Researcher: The target is a response regulator receiver domain-containing protein from Burkholderiaceae, with this sequence: MAQTKQILLVDDQADAIDALAMLLELDGHGVRTAYSGADALAVVETFIPDVALIDVSMPDMSGMHLVQLLRSNPALANTRLIALTGYAGDADKKKAAEAGFDAHVTKPVSMDQLTRLVAEAGGDRPAT

The starting design is a 68-residue minibinder: SRETAREFAMMVLAFLQAVRAGAPAEEIEERFAELEDFVSKNPLDERGRKLFAKAYKIFERVMRKLRQ

Predicted complex (target, then binder):
Amino acid sequence: MAQTKQILLVDDQADAIDALAMLLELDGHGVRTAYSGADALAVVETFIPDVALIDVSMPDMSGMHLVQLLRSNPALANTRLIALTGYAGDADKKKAAEAGFDAHVTKPVSMDQLTRLVAEAGGDRPAT
Amino acid sequence: SRETAREFAMMVLAFLQAVRAGAPAEEIEERFAELEDFVSKNPLDERGRKLFAKAYKIFERVMRKLRQ
């Protein structure tokens, strides 16, 4: 039962992200939270996630900018990067994919969808 | 139990998401009442109690704004 993943959650809405972190920890995962793009960059210096869920609409550094920085980090080459968006218009999905995200999730977050995306991350991820 | 803790955390997440979406006061009150009822019927560990305390603070702040 190889279900433990290392998960990074990046969202400036601390209360909601803390609740989500608890849910993932209860499922057995290692979870770290970051409340800004700058915090996320600091976290990944010492924590290499299998999957990162990144809010696109952060006020300081957008998730679109953050994902480009994370993609340029070779330590994170195997990290699945998932966009959290406020609404899933076709234009928003295309922008997330162009920025370098592997998938996107519309808020409010569905735990069924999140569970699937987390299970697919890391060393068990299917090849393209 | 792990299942009880998970169920509570899902209820808290749904409450917080409704608040963020700007749900009507009646819905926010109903979802928070569900949290209170759950807590009254189910023992929570320290993590669950801390999560409820955060939800309570958010509820008070939101209802204060809505009531002016």

How does it sit on the target?

Modeller: The prediction cannot place it with confidence, so there are no starting contacts to describe. Every structure and outcome here is a computed view of the interface, not a laboratory measurement.

Researcher: Take that design as the reference, to be replaced whenever a mutant does better. What happens with R2→F/A9→L in the binder?

Modeller: Predicted affinity stays about the same. Both mutations put hydrophobic side chains on the binder's first helix, but the mutant still has no dependable placement, so contacts offer no explanation. The starting design remains the reference.

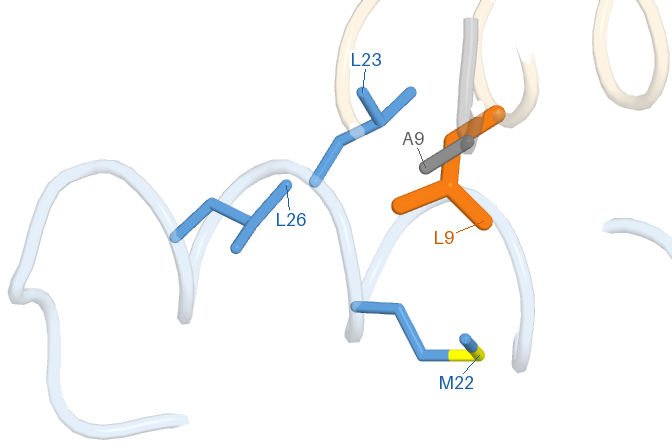
Binder mutation A9→L near target M22, L23 and L26, with the old side chain in gray, the new one in orange and target residues in blue. Dashes in these pictures mark polar contacts in a single prediction; a bond that most other predictions lack is treated as absent in the text.

Researcher: What about L16→F/A21→M, further along that helix?

Modeller: The modelled interaction gets far stronger, and this mutant becomes the reference. The binder now has a defined position: its F16 lies against D15, A16 and A19 on a target helix, while its M21 meets target loop residues K107 and P108. Small alanines plausibly leave room for a flat ring, and flexible methionine can follow the nonpolar parts of lysine and proline. Since the mutations arrive together, neither can take the credit alone.

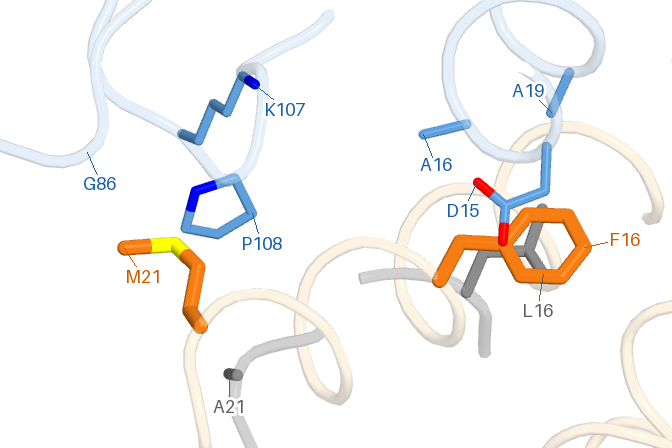
Binder mutations L16→F/A21→M with target D15, A16, A19, G86, K107 and P108.

Researcher: And L13→F/R20→E, also in the first helix?

Modeller: Predicted affinity rises sharply, and both mutations are carried forward. Binder F13 keeps the leucine's contacts with target A16, A19 and L20 and extends to M111, probably filling this hydrophobic patch more fully. At binder position 20, arginine pairs with target D12 and rests against Q13, whereas glutamate forms a salt bridge with target K107. Elsewhere, binder R6 gains contact with target L23, and binder R2 loses its hydrogen bond to the backbone of target L26.

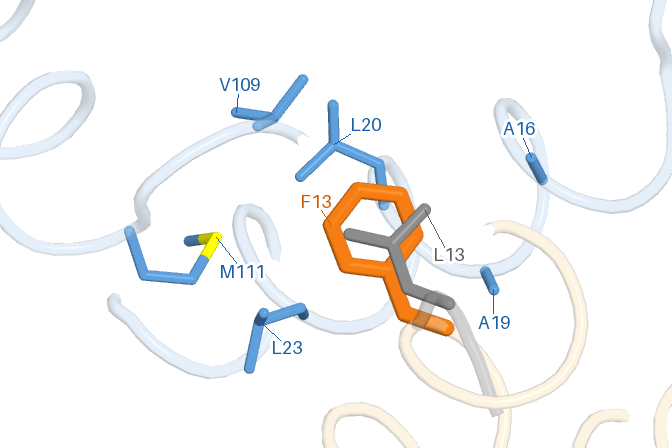
Binder mutation L13→F among target A16, A19, L20, L23, V109 and M111.

Researcher: How does R2→Q/E20→K compare with that reference?

Modeller: It is a far poorer predicted binder. Binder K20 lies along target Q13, but it puts a positive charge beside target K107, where glutamate offers a salt bridge. Turning attraction into repulsion is the likely cost. Binder Q2 hydrogen-bonds to the backbone of target L26, which arginine simply leans on, but that does not rescue the mutant.

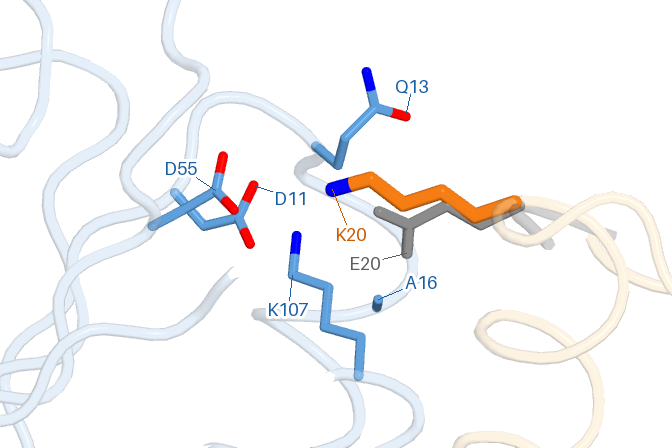
Binder mutation E20→K with target D11, Q13, A16, D55 and K107.

Researcher: What does M21→L/R47→Q do?

Modeller: The modelled interface deteriorates, so the reference stands. Binder L21 retains target K107 and P108 and adds Y87. On the binder's third helix, Q47 still touches target M22 but, being neutral, loses arginine's salt bridge to target E25. That loss or the fit of a branched leucine could be responsible; this pair cannot separate them.

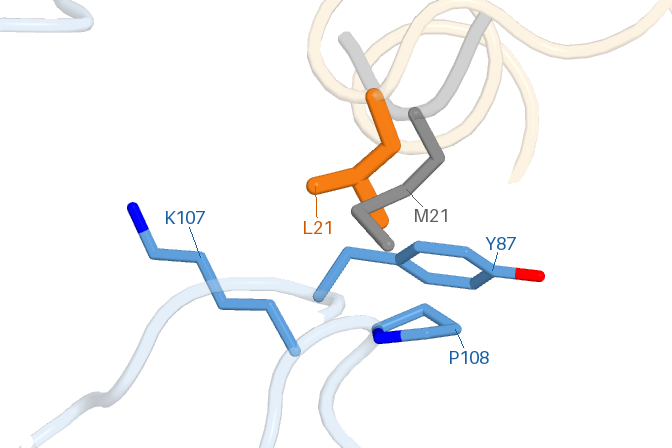
Binder mutation M21→L beside target Y87, K107 and P108.

Researcher: How about F16→W/M21→I?

Modeller: That mutant is predicted to bind much more weakly. Binder I21 keeps methionine's partners, target K107 and P108, but W16 holds only target D15 and A16, losing A19. Although binder V12 picks up that alanine, binder F13 loses both target A16 and A19. The larger indole may disturb the seating of the neighbouring ring, though isoleucine could contribute too.

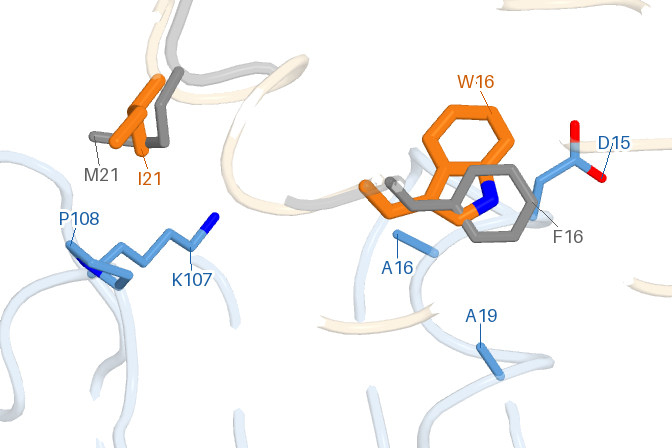
Binder mutations F16→W/M21→I with target D15, A16, A19, K107 and P108.

Researcher: What comes of M10→L/I58→R?

Modeller: There is little change in predicted affinity, and neither mutation is kept. Binder L10 rests on target L23 as methionine does. On the third helix, binder R58 forms a salt bridge with target D15, which isoleucine only grazes. Other contacts slip, including binder F16 with target A19, perhaps offsetting the new charge pair.

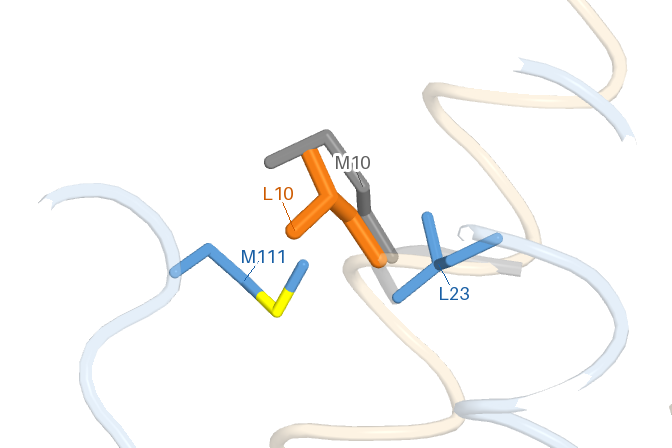
Binder mutation M10→L near target L23 and M111.

Researcher: And F8→M/E20→G?

Modeller: Predicted affinity falls steeply. Binder F8 only brushes target M22, and M8 has no lasting contact, so little changes directly there. Glycine at binder position 20 gives up the salt bridge to target K107 and hardly reaches Q13. That looks like the larger loss, and glycine also tends to destabilize helices.

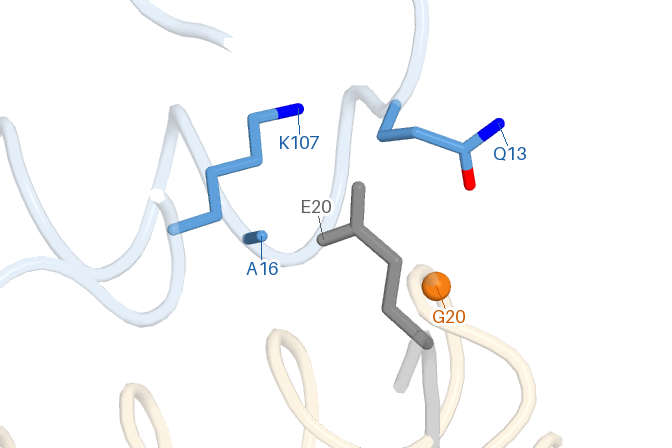
Binder mutation E20→G with target Q13, A16 and K107.

Researcher: Where does F16→H/E20→Q land?

Modeller: The modelled interaction gets weaker. Binder Q20 is about the size of glutamate but uncharged, and it merely skims target Q13, A16 and K107. The smaller, more polar H16 keeps target D15 and A16 but loses A19, as does binder F13. Both the missing charge and the reduced cover over that alanine may matter.

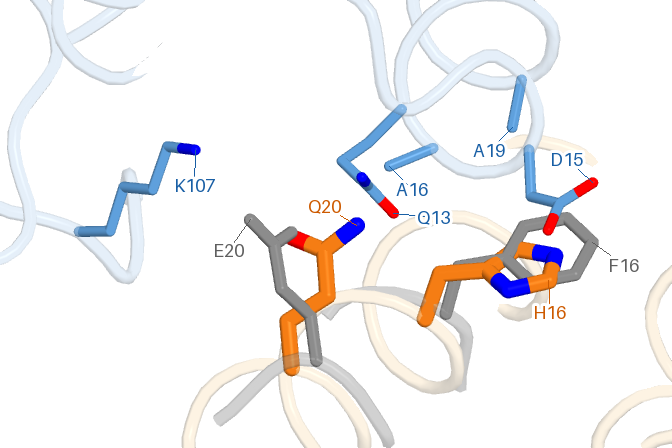
Binder mutations F16→H/E20→Q alongside target Q13, D15, A16, A19 and K107.

Researcher: What is the result for V12→L/F13→Y?

Modeller: It is a poorer predicted binder than the reference. Binder position 12 only grazes target A19 with either side chain. Binder Y13 keeps target A16 and L20, but trades A19 and M111 for P108 and a hydrogen bond to the V109 backbone. Meanwhile, binder Q17 loses its own bond to that backbone. The hydroxyl seems to replace an existing hydrogen bond at the expense of hydrophobic packing.

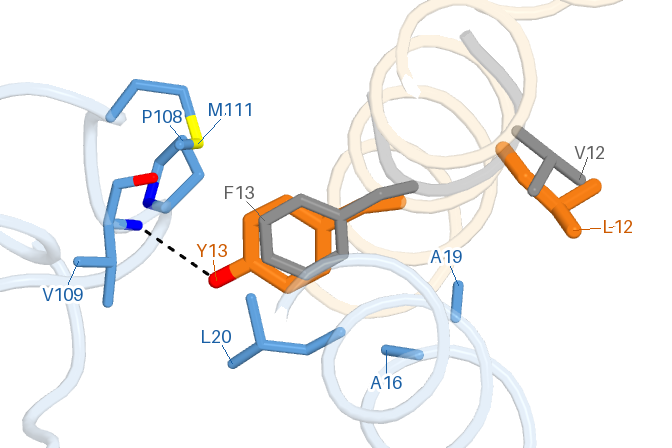
Binder mutations V12→L/F13→Y with target A16, A19, L20, P108, V109 and M111.

Researcher: What about E7→Q/A25→P?

Modeller: The modelled interface is essentially unchanged, and the reference stays. Neither binder position, in the first and second helices respectively, makes a persistent contact with the target before or after, which probably explains the indifference.

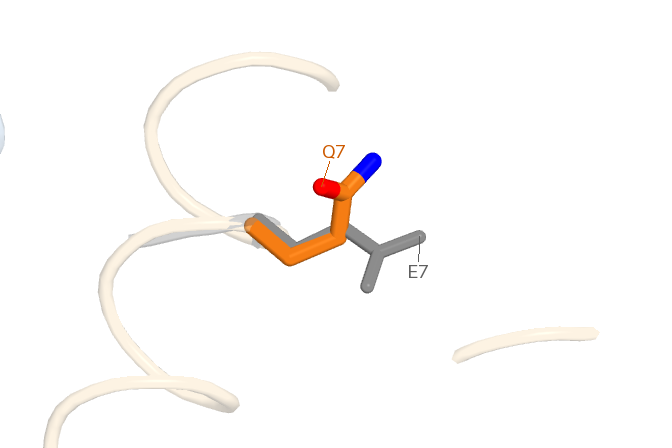
Binder mutation E7→Q, with no target residue near enough to be drawn.

Researcher: How does A9→R/F13→H fare?

Modeller: The modelled interface deteriorates badly, and the binder sits in a different pose. In the reference, binder A9 nestles against target M22 and L23; R9 meets target L26 instead. Binder H13 leaves the phenylalanine's patch around target A19 and L20 for L23 and L26. A long charged side chain and a polar ring probably suit this hydrophobic surface poorly, though either could drive the shift.

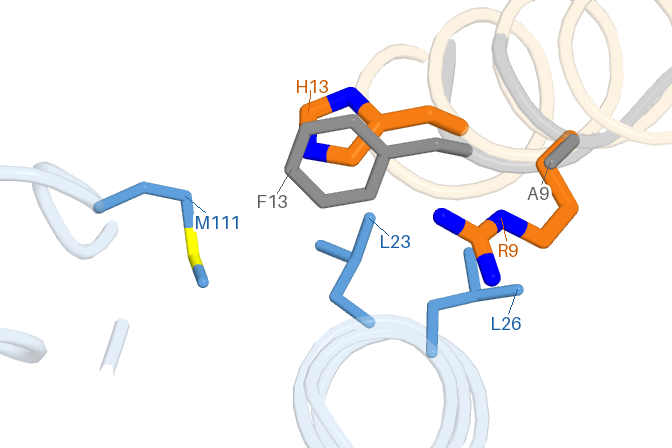
Binder mutations A9→R/F13→H, with the old binder laid onto the new pose, near target L23, L26 and M111.

Researcher: And R47→K/L51→F, both in the third helix?

Modeller: Predicted affinity holds about level, so neither is adopted. Binder K47 preserves the contact with target M22 and the salt bridge to E25, while binder F51 covers target D18, A19 and M22 just as leucine does. The replacements appear to do the same jobs, although binder K54 loses its salt bridge to target D18.

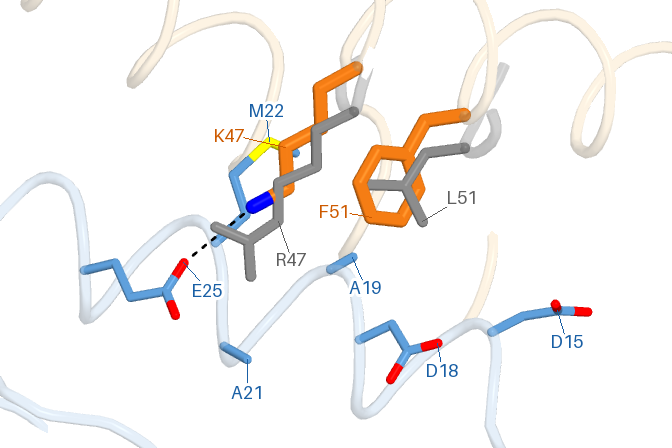
Binder mutations R47→K/L51→F with target D15, D18, A19, A21, M22 and E25.

Researcher: What happens with M10→E/F16→Y?

Modeller: The modelled interaction gets much weaker, and the contacts do not readily show why. Binder Y16 retains target D15, A16 and A19, and binder E10 keeps target L23 while adding M111. One inference is that a carboxylate against those hydrophobic residues, or a hydroxyl near the alanines, sheds water without finding a polar partner.

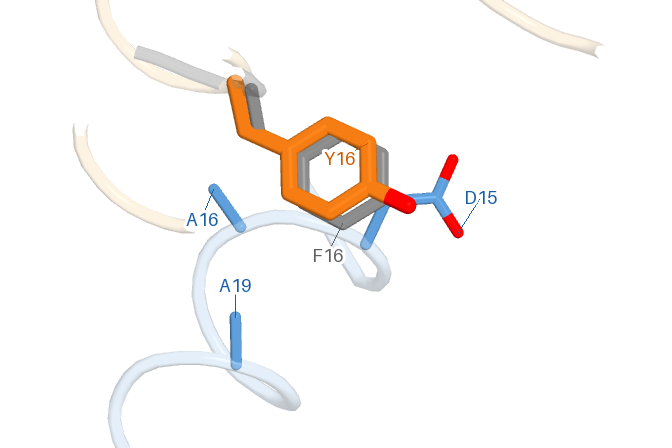
Binder mutation F16→Y beside target D15, A16 and A19.

Researcher: How does R47→N/K54→R compare?

Modeller: It is predicted to bind about as tightly as the reference, which stays in place. Binder N47 keeps target M22 but loses the salt bridge to E25. Binder R54, also on the third helix, retains lysine's salt bridges to target D15 and D18 and lies more closely against both. A gain and a loss may cancel, or both may be minor.

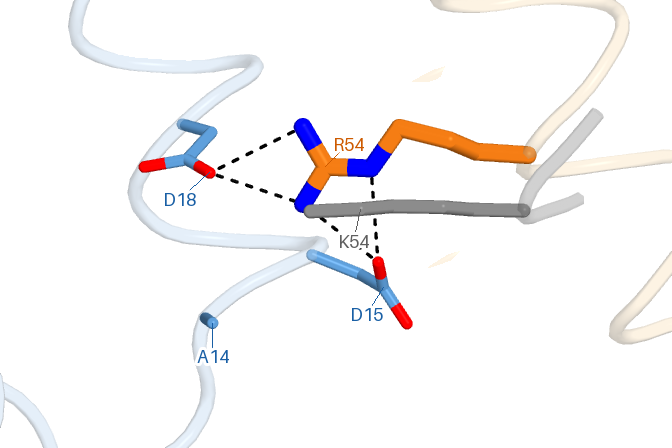
Binder mutation K54→R near target A14, D15 and D18.

Researcher: What about F13→V/D45→M?

Modeller: Predicted affinity falls a long way. Binder V13 touches target A19, L20 and L23 but cannot reach A16 and M111 as the ring does. Binder position 45, in a loop, loses only a glancing contact with target M22. An underfilled hydrophobic patch is therefore the likelier cause, perhaps compounded by valine's low preference for helices.

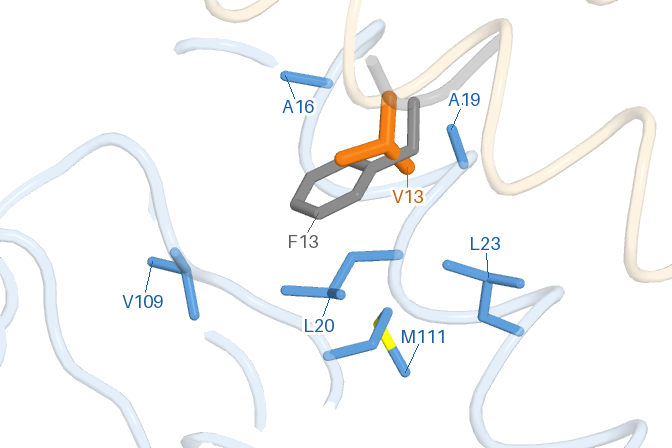
Binder mutation F13→V among target A16, A19, L20, L23, V109 and M111.

Researcher: And R6→Y/K54→R?

Modeller: The modelled interface improves, making this mutant the reference. On the first helix, binder Y6 gives up arginine's salt bridge to target D27 but stays against L23 and L26, leucines that should suit an aromatic ring. Binder R54 again hugs target D15 and D18, keeping the salt bridges and now hydrogen-bonding to the A14 backbone, while binder L51 loosens from target D18 and A19. Since K54→R brings no net gain alongside R47→N, tyrosine may be important, but neither mutation is isolated.

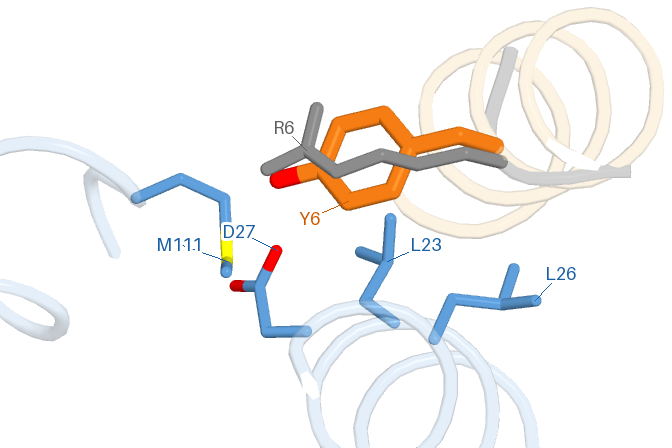
Binder mutation R6→Y with target L23, L26, D27 and M111.

Researcher: What does L51→K/R54→F do from there?

Modeller: It is a far poorer predicted binder and can no longer be placed reliably. Phenylalanine cannot reproduce binder R54's salt bridges to target D15 and D18 or its bond to the A14 backbone. Lysine adds charge where binder L51 lightly meets target D18, A19 and M22. Losing the aspartates' partner is a plausible cause, but there are no trustworthy new contacts to check.

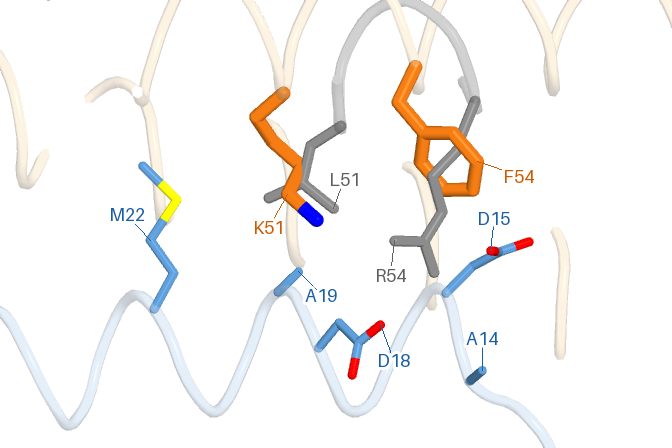
Binder mutations L51→K/R54→F with target A14, D15, D18, A19 and M22.

Researcher: How about A9→F/R47→Y?

Modeller: This mutant is predicted to bind more weakly. Binder F9 adds target L26 to alanine's contacts with M22 and L23, but binder A5 loses target L26 and binder F16 loses target A19, suggesting that the bulk nudges the helix. Binder Y47 stays on target M22 without the E25 salt bridge, and binder R54 loses its backbone hydrogen bond. Either mutation could be responsible.

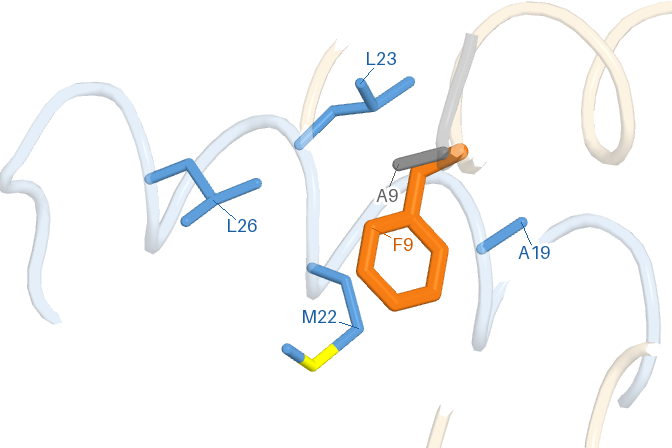
Binder mutation A9→F near target A19, M22, L23 and L26.

Researcher: Which design is best overall?

Modeller: The one carrying R6→Y/L13→F/L16→F/R20→E/A21→M/K54→R. It has a confidently modelled interface and is predicted to bind far more tightly than the start. Its sequence is: SRETAYEFAMMVFAFFQAVEMGAPAEEIEERFAELEDFVSKNPLDERGRKLFARAYKIFERVMRKLRQ

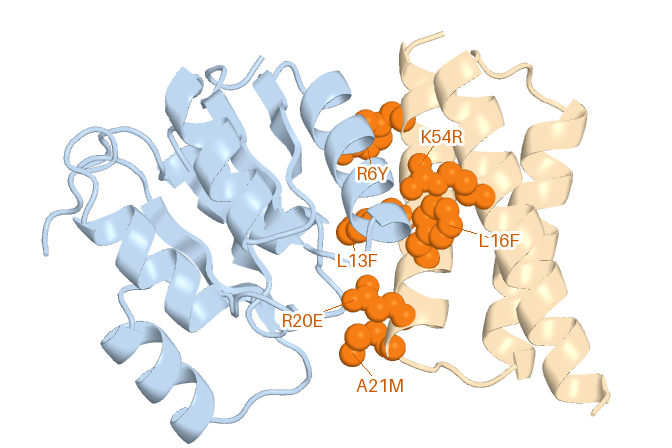
The whole final complex, with the target in pale blue, the binder in pale orange and side chains that differ from the start as orange spheres.

Researcher: So what does this target want from a binder?

Modeller: The predictions favor a hydrophobic face on the first helix, bordered by matched charges. At its centre, binder F13 fills the patch around target A19, L20 and M111, and binder F16 covers target D15, A16 and A19. Binder Y6, a small A9 and a nonpolar M10 continue that face across target M22, L23 and L26. Toward the other end, binder Q17 hydrogen-bonds to the backbone of target V109, and binder M21 lies against target Y87 and K107.

For charges, they favor glutamate at binder position 20 opposite target K107, and a positive residue at 54 opposite target D15 and D18. Binder R47 pairs with target E25, though lysine there, or asparagine alongside R54, is tolerated.

With the caution that every mutation comes paired with another, the predictions argue against smaller or more polar residues at binder position 13, other rings at 16, bulk at 9, a negative charge at 10, leucine or isoleucine at 21, and removing the charge at 20 or 54. An added salt bridge or hydrogen bond need not raise predicted affinity when existing packing slips at the same time.